Side-chain changes in an antibody Fv modelled against a HigA antitoxin

The target is a HigA family addiction module antidote protein from Nostocales, the antitoxin of a toxin–antitoxin pair. The site of interest spans a long N-terminal loop and neighbouring helices. All structures and outcomes described here come from computational prediction, not from experiment.

The target sequence, possibly one domain of the protein, is: MIEITRTFTPDWVSPPGDTIADLLEERDWTQAQLADRLGYTEKHISLLINGKAPINEETALKLERVLGSTAAFWLSREAQYRAHLAQREEETGLSQVQ

The starting Fv is: VH: QVQLQESGPGLVKPSETLSLTCTVSGGSFSSRSREYGWIRQPPGKGLEWIGSIYGSGSTYYNPSLKSRVTISVDTSKNQFSLKMNSMTAADTAVYYCARASILGLNGYSQTIILAFVYWGQGTLVTVSS VL: QSALTQPPSVSGAPGQRVAISCTGSSANIGARYVVHWYQQLPRTAPKLLIYGSSNRPSGVPDRFSGSQSGTSASLVITGLQPEDEADYFCQSYDDSLKADVFGTGTKVTVL

Numbering is sequential along each chain. Binder residues are marked VH or VL, and unmarked residues belong to the target. Each design mutates the current lead, initially the starting Fv.

The first design, VH E35T, replaces a CDR-H1 glutamate that forms a salt bridge with R6. Its predicted binding underperforms that of the current lead, and it yields no reliable pose. Threonine is short and neutral, so loss of the charge pair is a plausible cause.

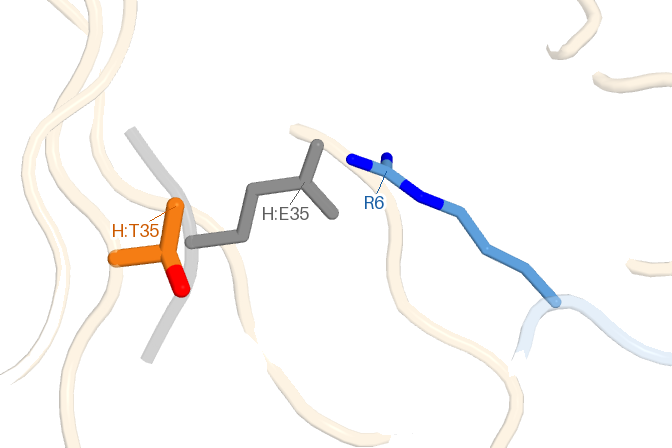
VH E35T beside target R6, with the old side chain in gray, the new one in orange and the target in blue. Each close-up shows one of several predicted models, with close polar atoms joined by dashes; the text counts only contacts that most of the models share.

VH G107T alters a CDR-H3 glycine whose backbone hydrogen-bonds to S69. This binder is predicted to be looser than the current lead. Its placement on the target is uncertain, but a β-branched residue may crowd the surface or disfavor a backbone shape that glycine permits.

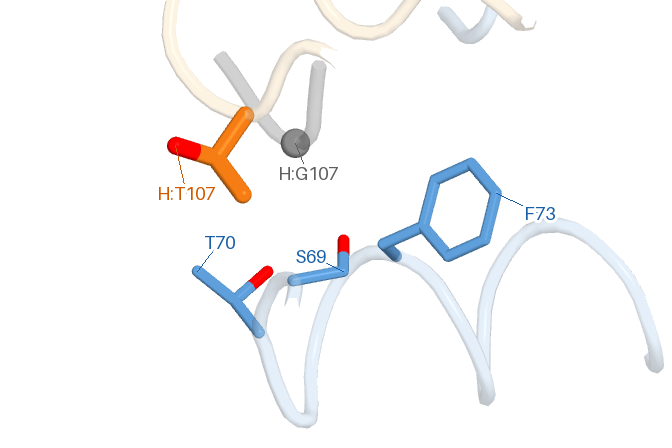
VH G107T with target S69, T70 and F73.

VL P57K changes a CDR-L2 proline that has no consistent contact with the target. With this mutation, binding is expected to be about the same. The lysine forms a salt bridge with E26, but the pose shifts and VH S31 and VH R32 lose contacts with D18, so gains and losses may cancel.

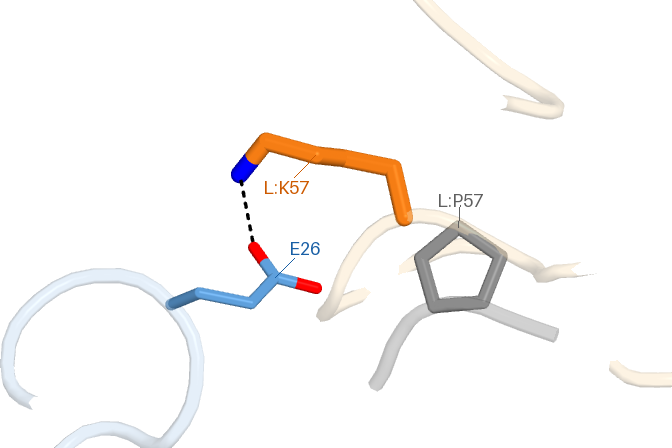
VL P57K with target E26.

VH I113T replaces a CDR-H3 isoleucine that rests against T5. The predicted interaction is essentially unaffected. The threonine makes no lasting contact, which suggests that the original packing contributes little.

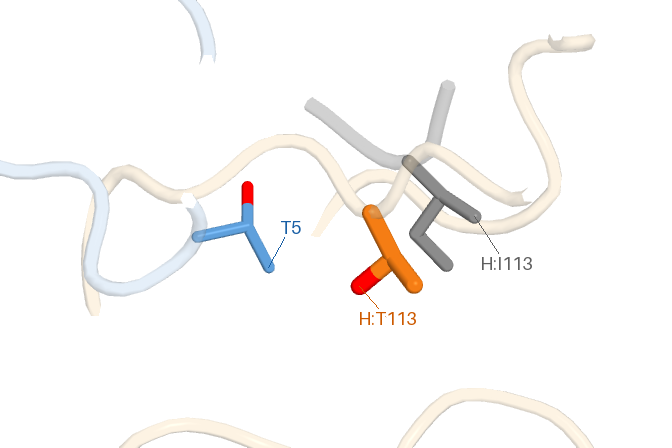
VH I113T with target T5.

VH R99Y exchanges the CDR-H3 arginine that pairs with E25. Given this mutation, the binder is predicted to bind worse. No dependable pose emerges, but tyrosine cannot supply a positive charge, which this acidic stretch of helix appears to favor.

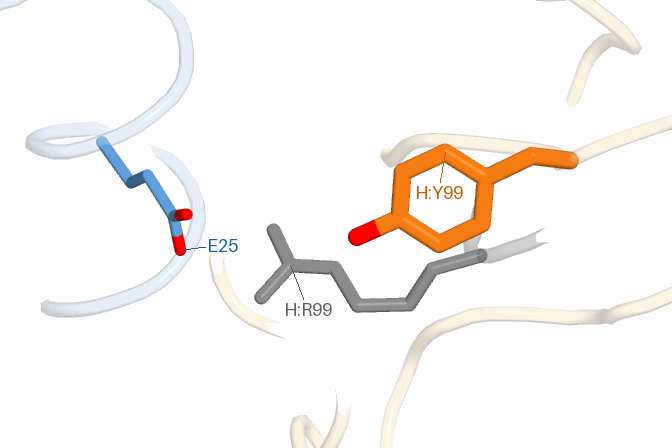
VH R99Y with target E25.

VL P57N returns to the non-contacting CDR-L2 proline. The complex is predicted to be less tight than the current lead's, and its geometry is unresolved. Both substitutions may sacrifice useful rigidity, with only lysine compensating through a salt bridge.

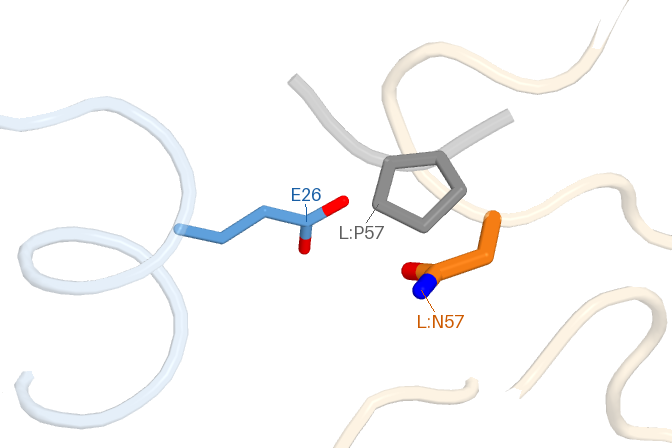
VL P57N with target E26.

VL Y33V shortens a CDR-L1 tyrosine that lies against I4 and R6. Its computed binding parallels that of the current lead. The valine only grazes T5 and T7, so the ring seems dispensable in this pose.

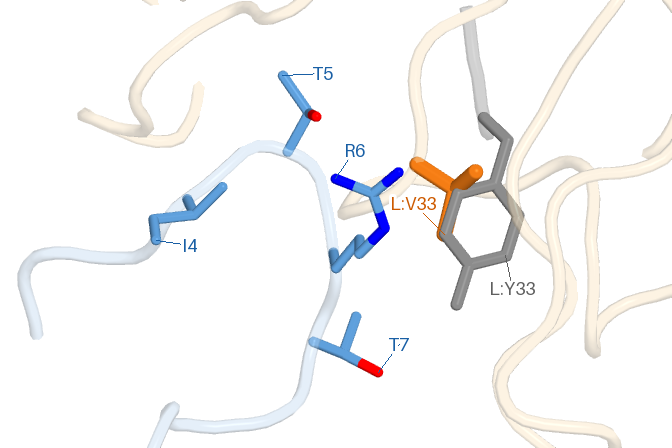
VL Y33V with target I4, T5, R6 and T7.

VH S33I enlarges a CDR-H1 serine that lightly brushes W12, S14, D18 and D22. The binder is predicted to be on par with the current lead. Isoleucine packs against F8, W12 and D22, but VH S31 and VH R32 lose contacts with D18, perhaps offsetting the added burial.

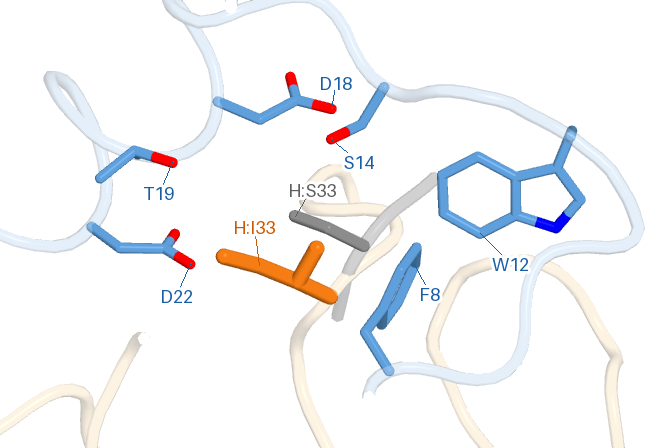
VH S33I with target F8, W12, S14, D18, T19 and D22.

VH L114Y replaces a CDR-H3 leucine that makes no stable contact. With this mutation, predicted binding is greatly improved. The tyrosine packs against D22 and hydrogen-bonds to it, its length and hydroxyl apparently suiting a carboxylate that leucine cannot engage. Elsewhere, VH S33 gains a hydrogen bond to S14 and the VL A31 backbone gains one to R6. The salt bridge from VH E35 to R6 disappears, so that pair is not essential in every pose. This design becomes the current lead.

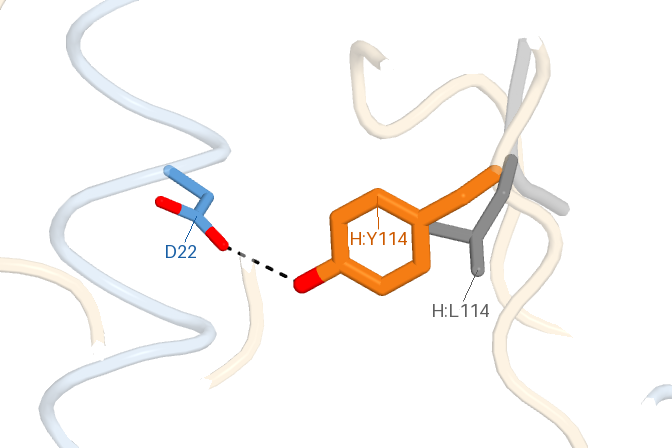
VH L114Y with target D22.

VL Y33S revisits the CDR-L1 tyrosine, which now hydrogen-bonds to R6 and packs against R6 and T7. The predicted interaction suffers. Serine makes only glancing contact with T5 and R6, while VH Y60 loses its packing on F8 and P10. The ring may matter more in this pose, or serine may lack bulk that valine retained; the differing backgrounds leave both explanations open.

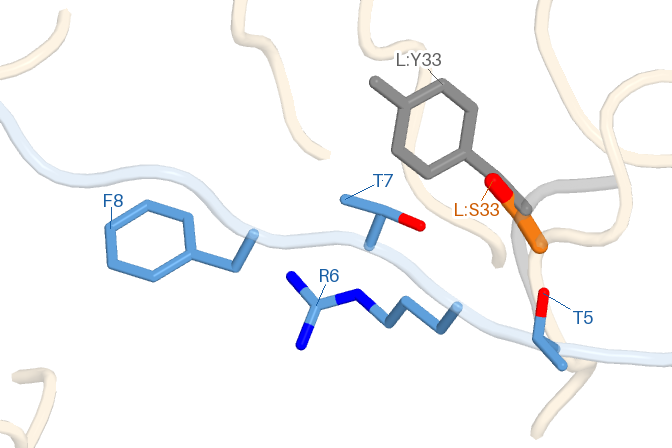
VL Y33S with target T5, R6, T7 and F8.

VL Y93W enlarges a CDR-L3 tyrosine that now sits against F8. Given this mutation, the binder is expected to bind no differently. Tryptophan keeps the same contact, suggesting that either aromatic ring serves.

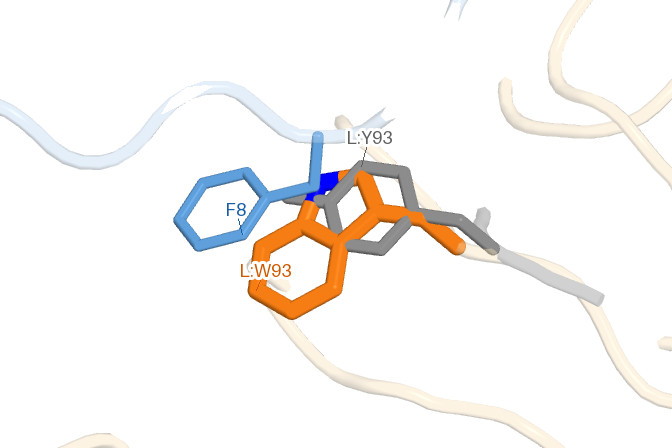
VL Y93W with target F8.

VH S33D places a charge on the CDR-H1 position that now hydrogen-bonds to S14. The complex is predicted to be tighter than the current lead's. Aspartate hydrogen-bonds to both W12 and S14, and VH S58 switches its hydrogen bond from W12 to D11. Together with the isoleucine result, this suggests that the position rewards hydrogen-bond acceptors more than hydrophobic bulk, despite the nearby acidic D18. The mutation is retained, making VH S33D+L114Y the current lead.

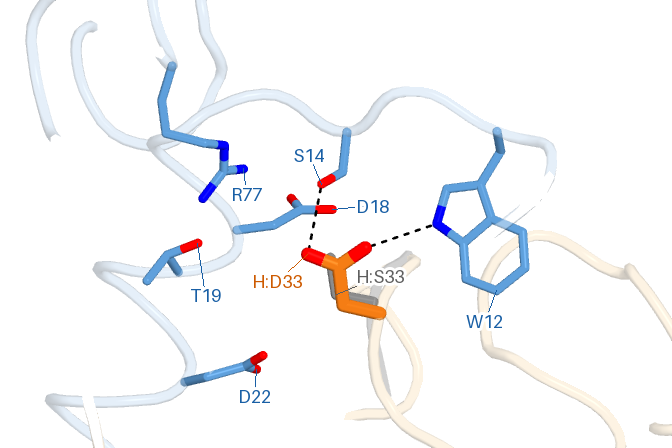
VH S33D with target W12, S14, D18, T19, D22 and R77.

VH Y114I replaces the tyrosine that packs against and hydrogen-bonds to D22. Its predicted binding underperforms that of the current lead. Like the original leucine, isoleucine fails to hold a contact with the target. New salt bridges, from VH D33 to R77 and from VL D95 to R6, do not compensate, which supports a specific role for the tyrosine.

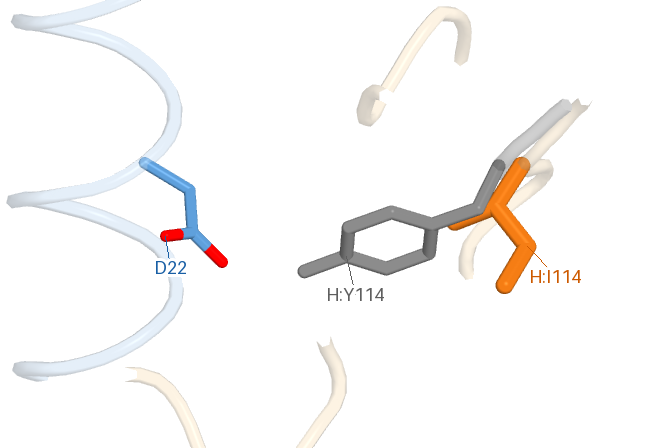
VH Y114I with target D22.

VH Y118H changes a tyrosine at the end of CDR-H3 that only skims E26. This binder is predicted to be tighter than the current lead. Histidine has no persistent target contact, while VH R32 trades packing on S14 for a backbone hydrogen bond to W12. The contacts do not clearly explain the gain, which may be indirect. The mutation is carried forward in the current lead.

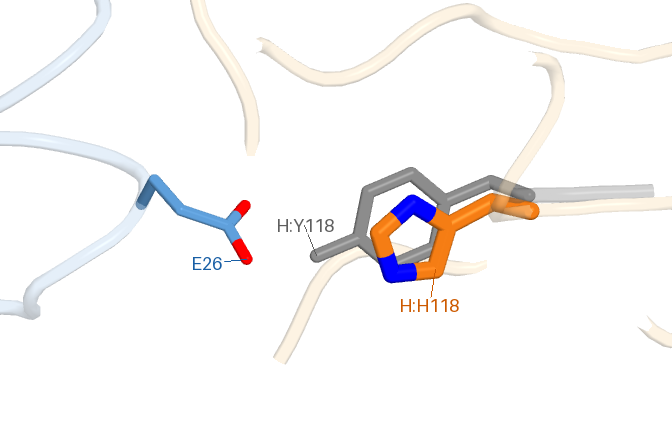
VH Y118H with target E26.

VH S56N lengthens a CDR-H2 serine that lies against W12. With this mutation, binding is expected to be compromised. Asparagine still touches W12, but the hydrogen bonds from VH R32 to W12 and from VH S58 to D11 are lost, despite new contacts with R6 and T7 elsewhere. The larger side chain may disturb the close fit around the tryptophan.

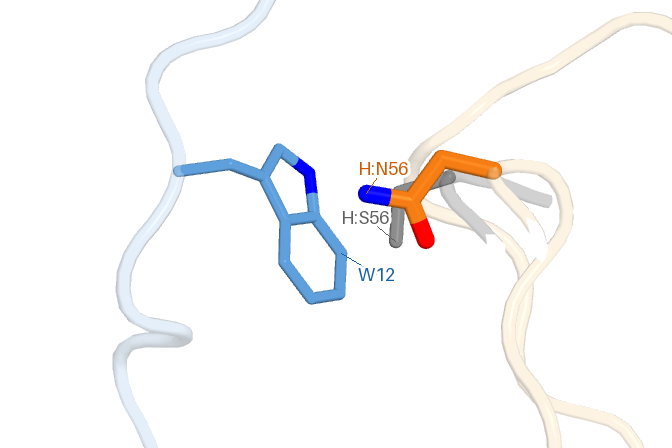
VH S56N with target W12.

VH Y54Q replaces a CDR-H2 tyrosine that packs against F8 and W12. The predicted interaction suffers severely, and no trustworthy pose is found. A flexible, polar glutamine is presumably a poor substitute for a flat ring against these aromatic side chains.

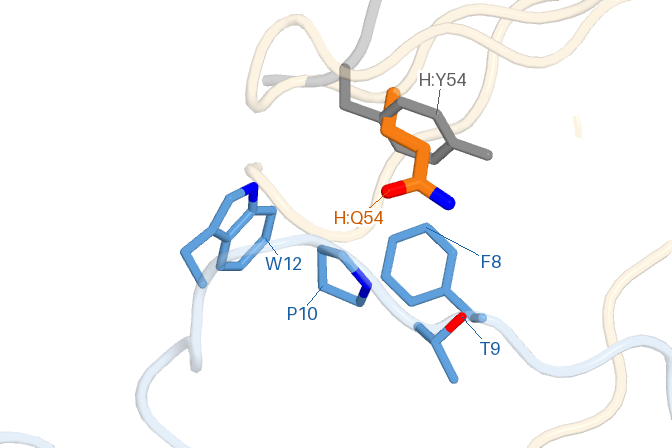
VH Y54Q with target F8, T9, P10 and W12.

The best design overall is VH S33D+L114Y+Y118H. It has a confidently modelled interface and is predicted to bind far better than the starting Fv.

Its sequence is: VH: QVQLQESGPGLVKPSETLSLTCTVSGGSFSSRDREYGWIRQPPGKGLEWIGSIYGSGSTYYNPSLKSRVTISVDTSKNQFSLKMNSMTAADTAVYYCARASILGLNGYSQTIIYAFVHWGQGTLVTVSS VL: QSALTQPPSVSGAPGQRVAISCTGSSANIGARYVVHWYQQLPRTAPKLLIYGSSNRPSGVPDRFSGSQSGTSASLVITGLQPEDEADYFCQSYDDSLKADVFGTGTKVTVL

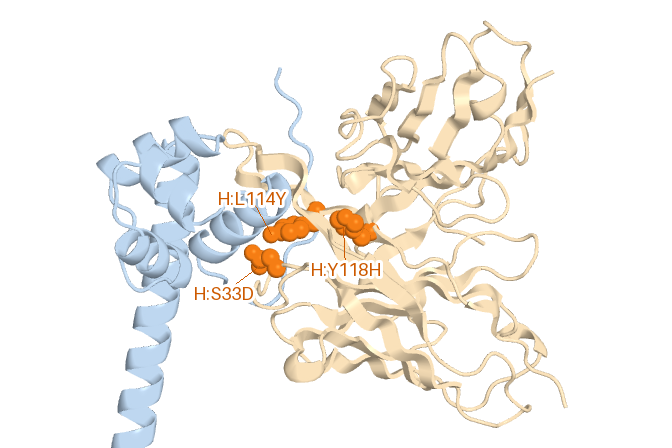
The final complex, with the target in pale blue, the binder in pale orange and the side chains that differ from the start as orange spheres.

On the target's N-terminal loop, the predictions favor aromatic packing against F8 and W12, above all from VH Y54, with a small neighbour at VH 56 and a hydrogen-bond acceptor at VH 33 for W12 and S14. Either tyrosine or tryptophan suits VL 93. VL Y33 covers R6 and T7 alongside backbone hydrogen bonds from CDR-L1.

On the acidic helix, they favor tyrosine at VH 114 to engage D22 and arginine at VH 99 to pair with E25. VH R32 and VH R34 add salt bridges in the final model, and VH L105 and VH I112 pack against F73, although these positions are untested. Beside S69, glycine is preferred to threonine at VH 107, and histidine is preferred to tyrosine at VH 118 for unclear reasons.

The predictions argue against removing the ring at VH 54, placing aliphatic residues at VH 114, lengthening VH 56, or introducing threonine at VH 35, serine at VL 33 or asparagine at VL 57. Added contacts appear to offer little when they displace existing ones.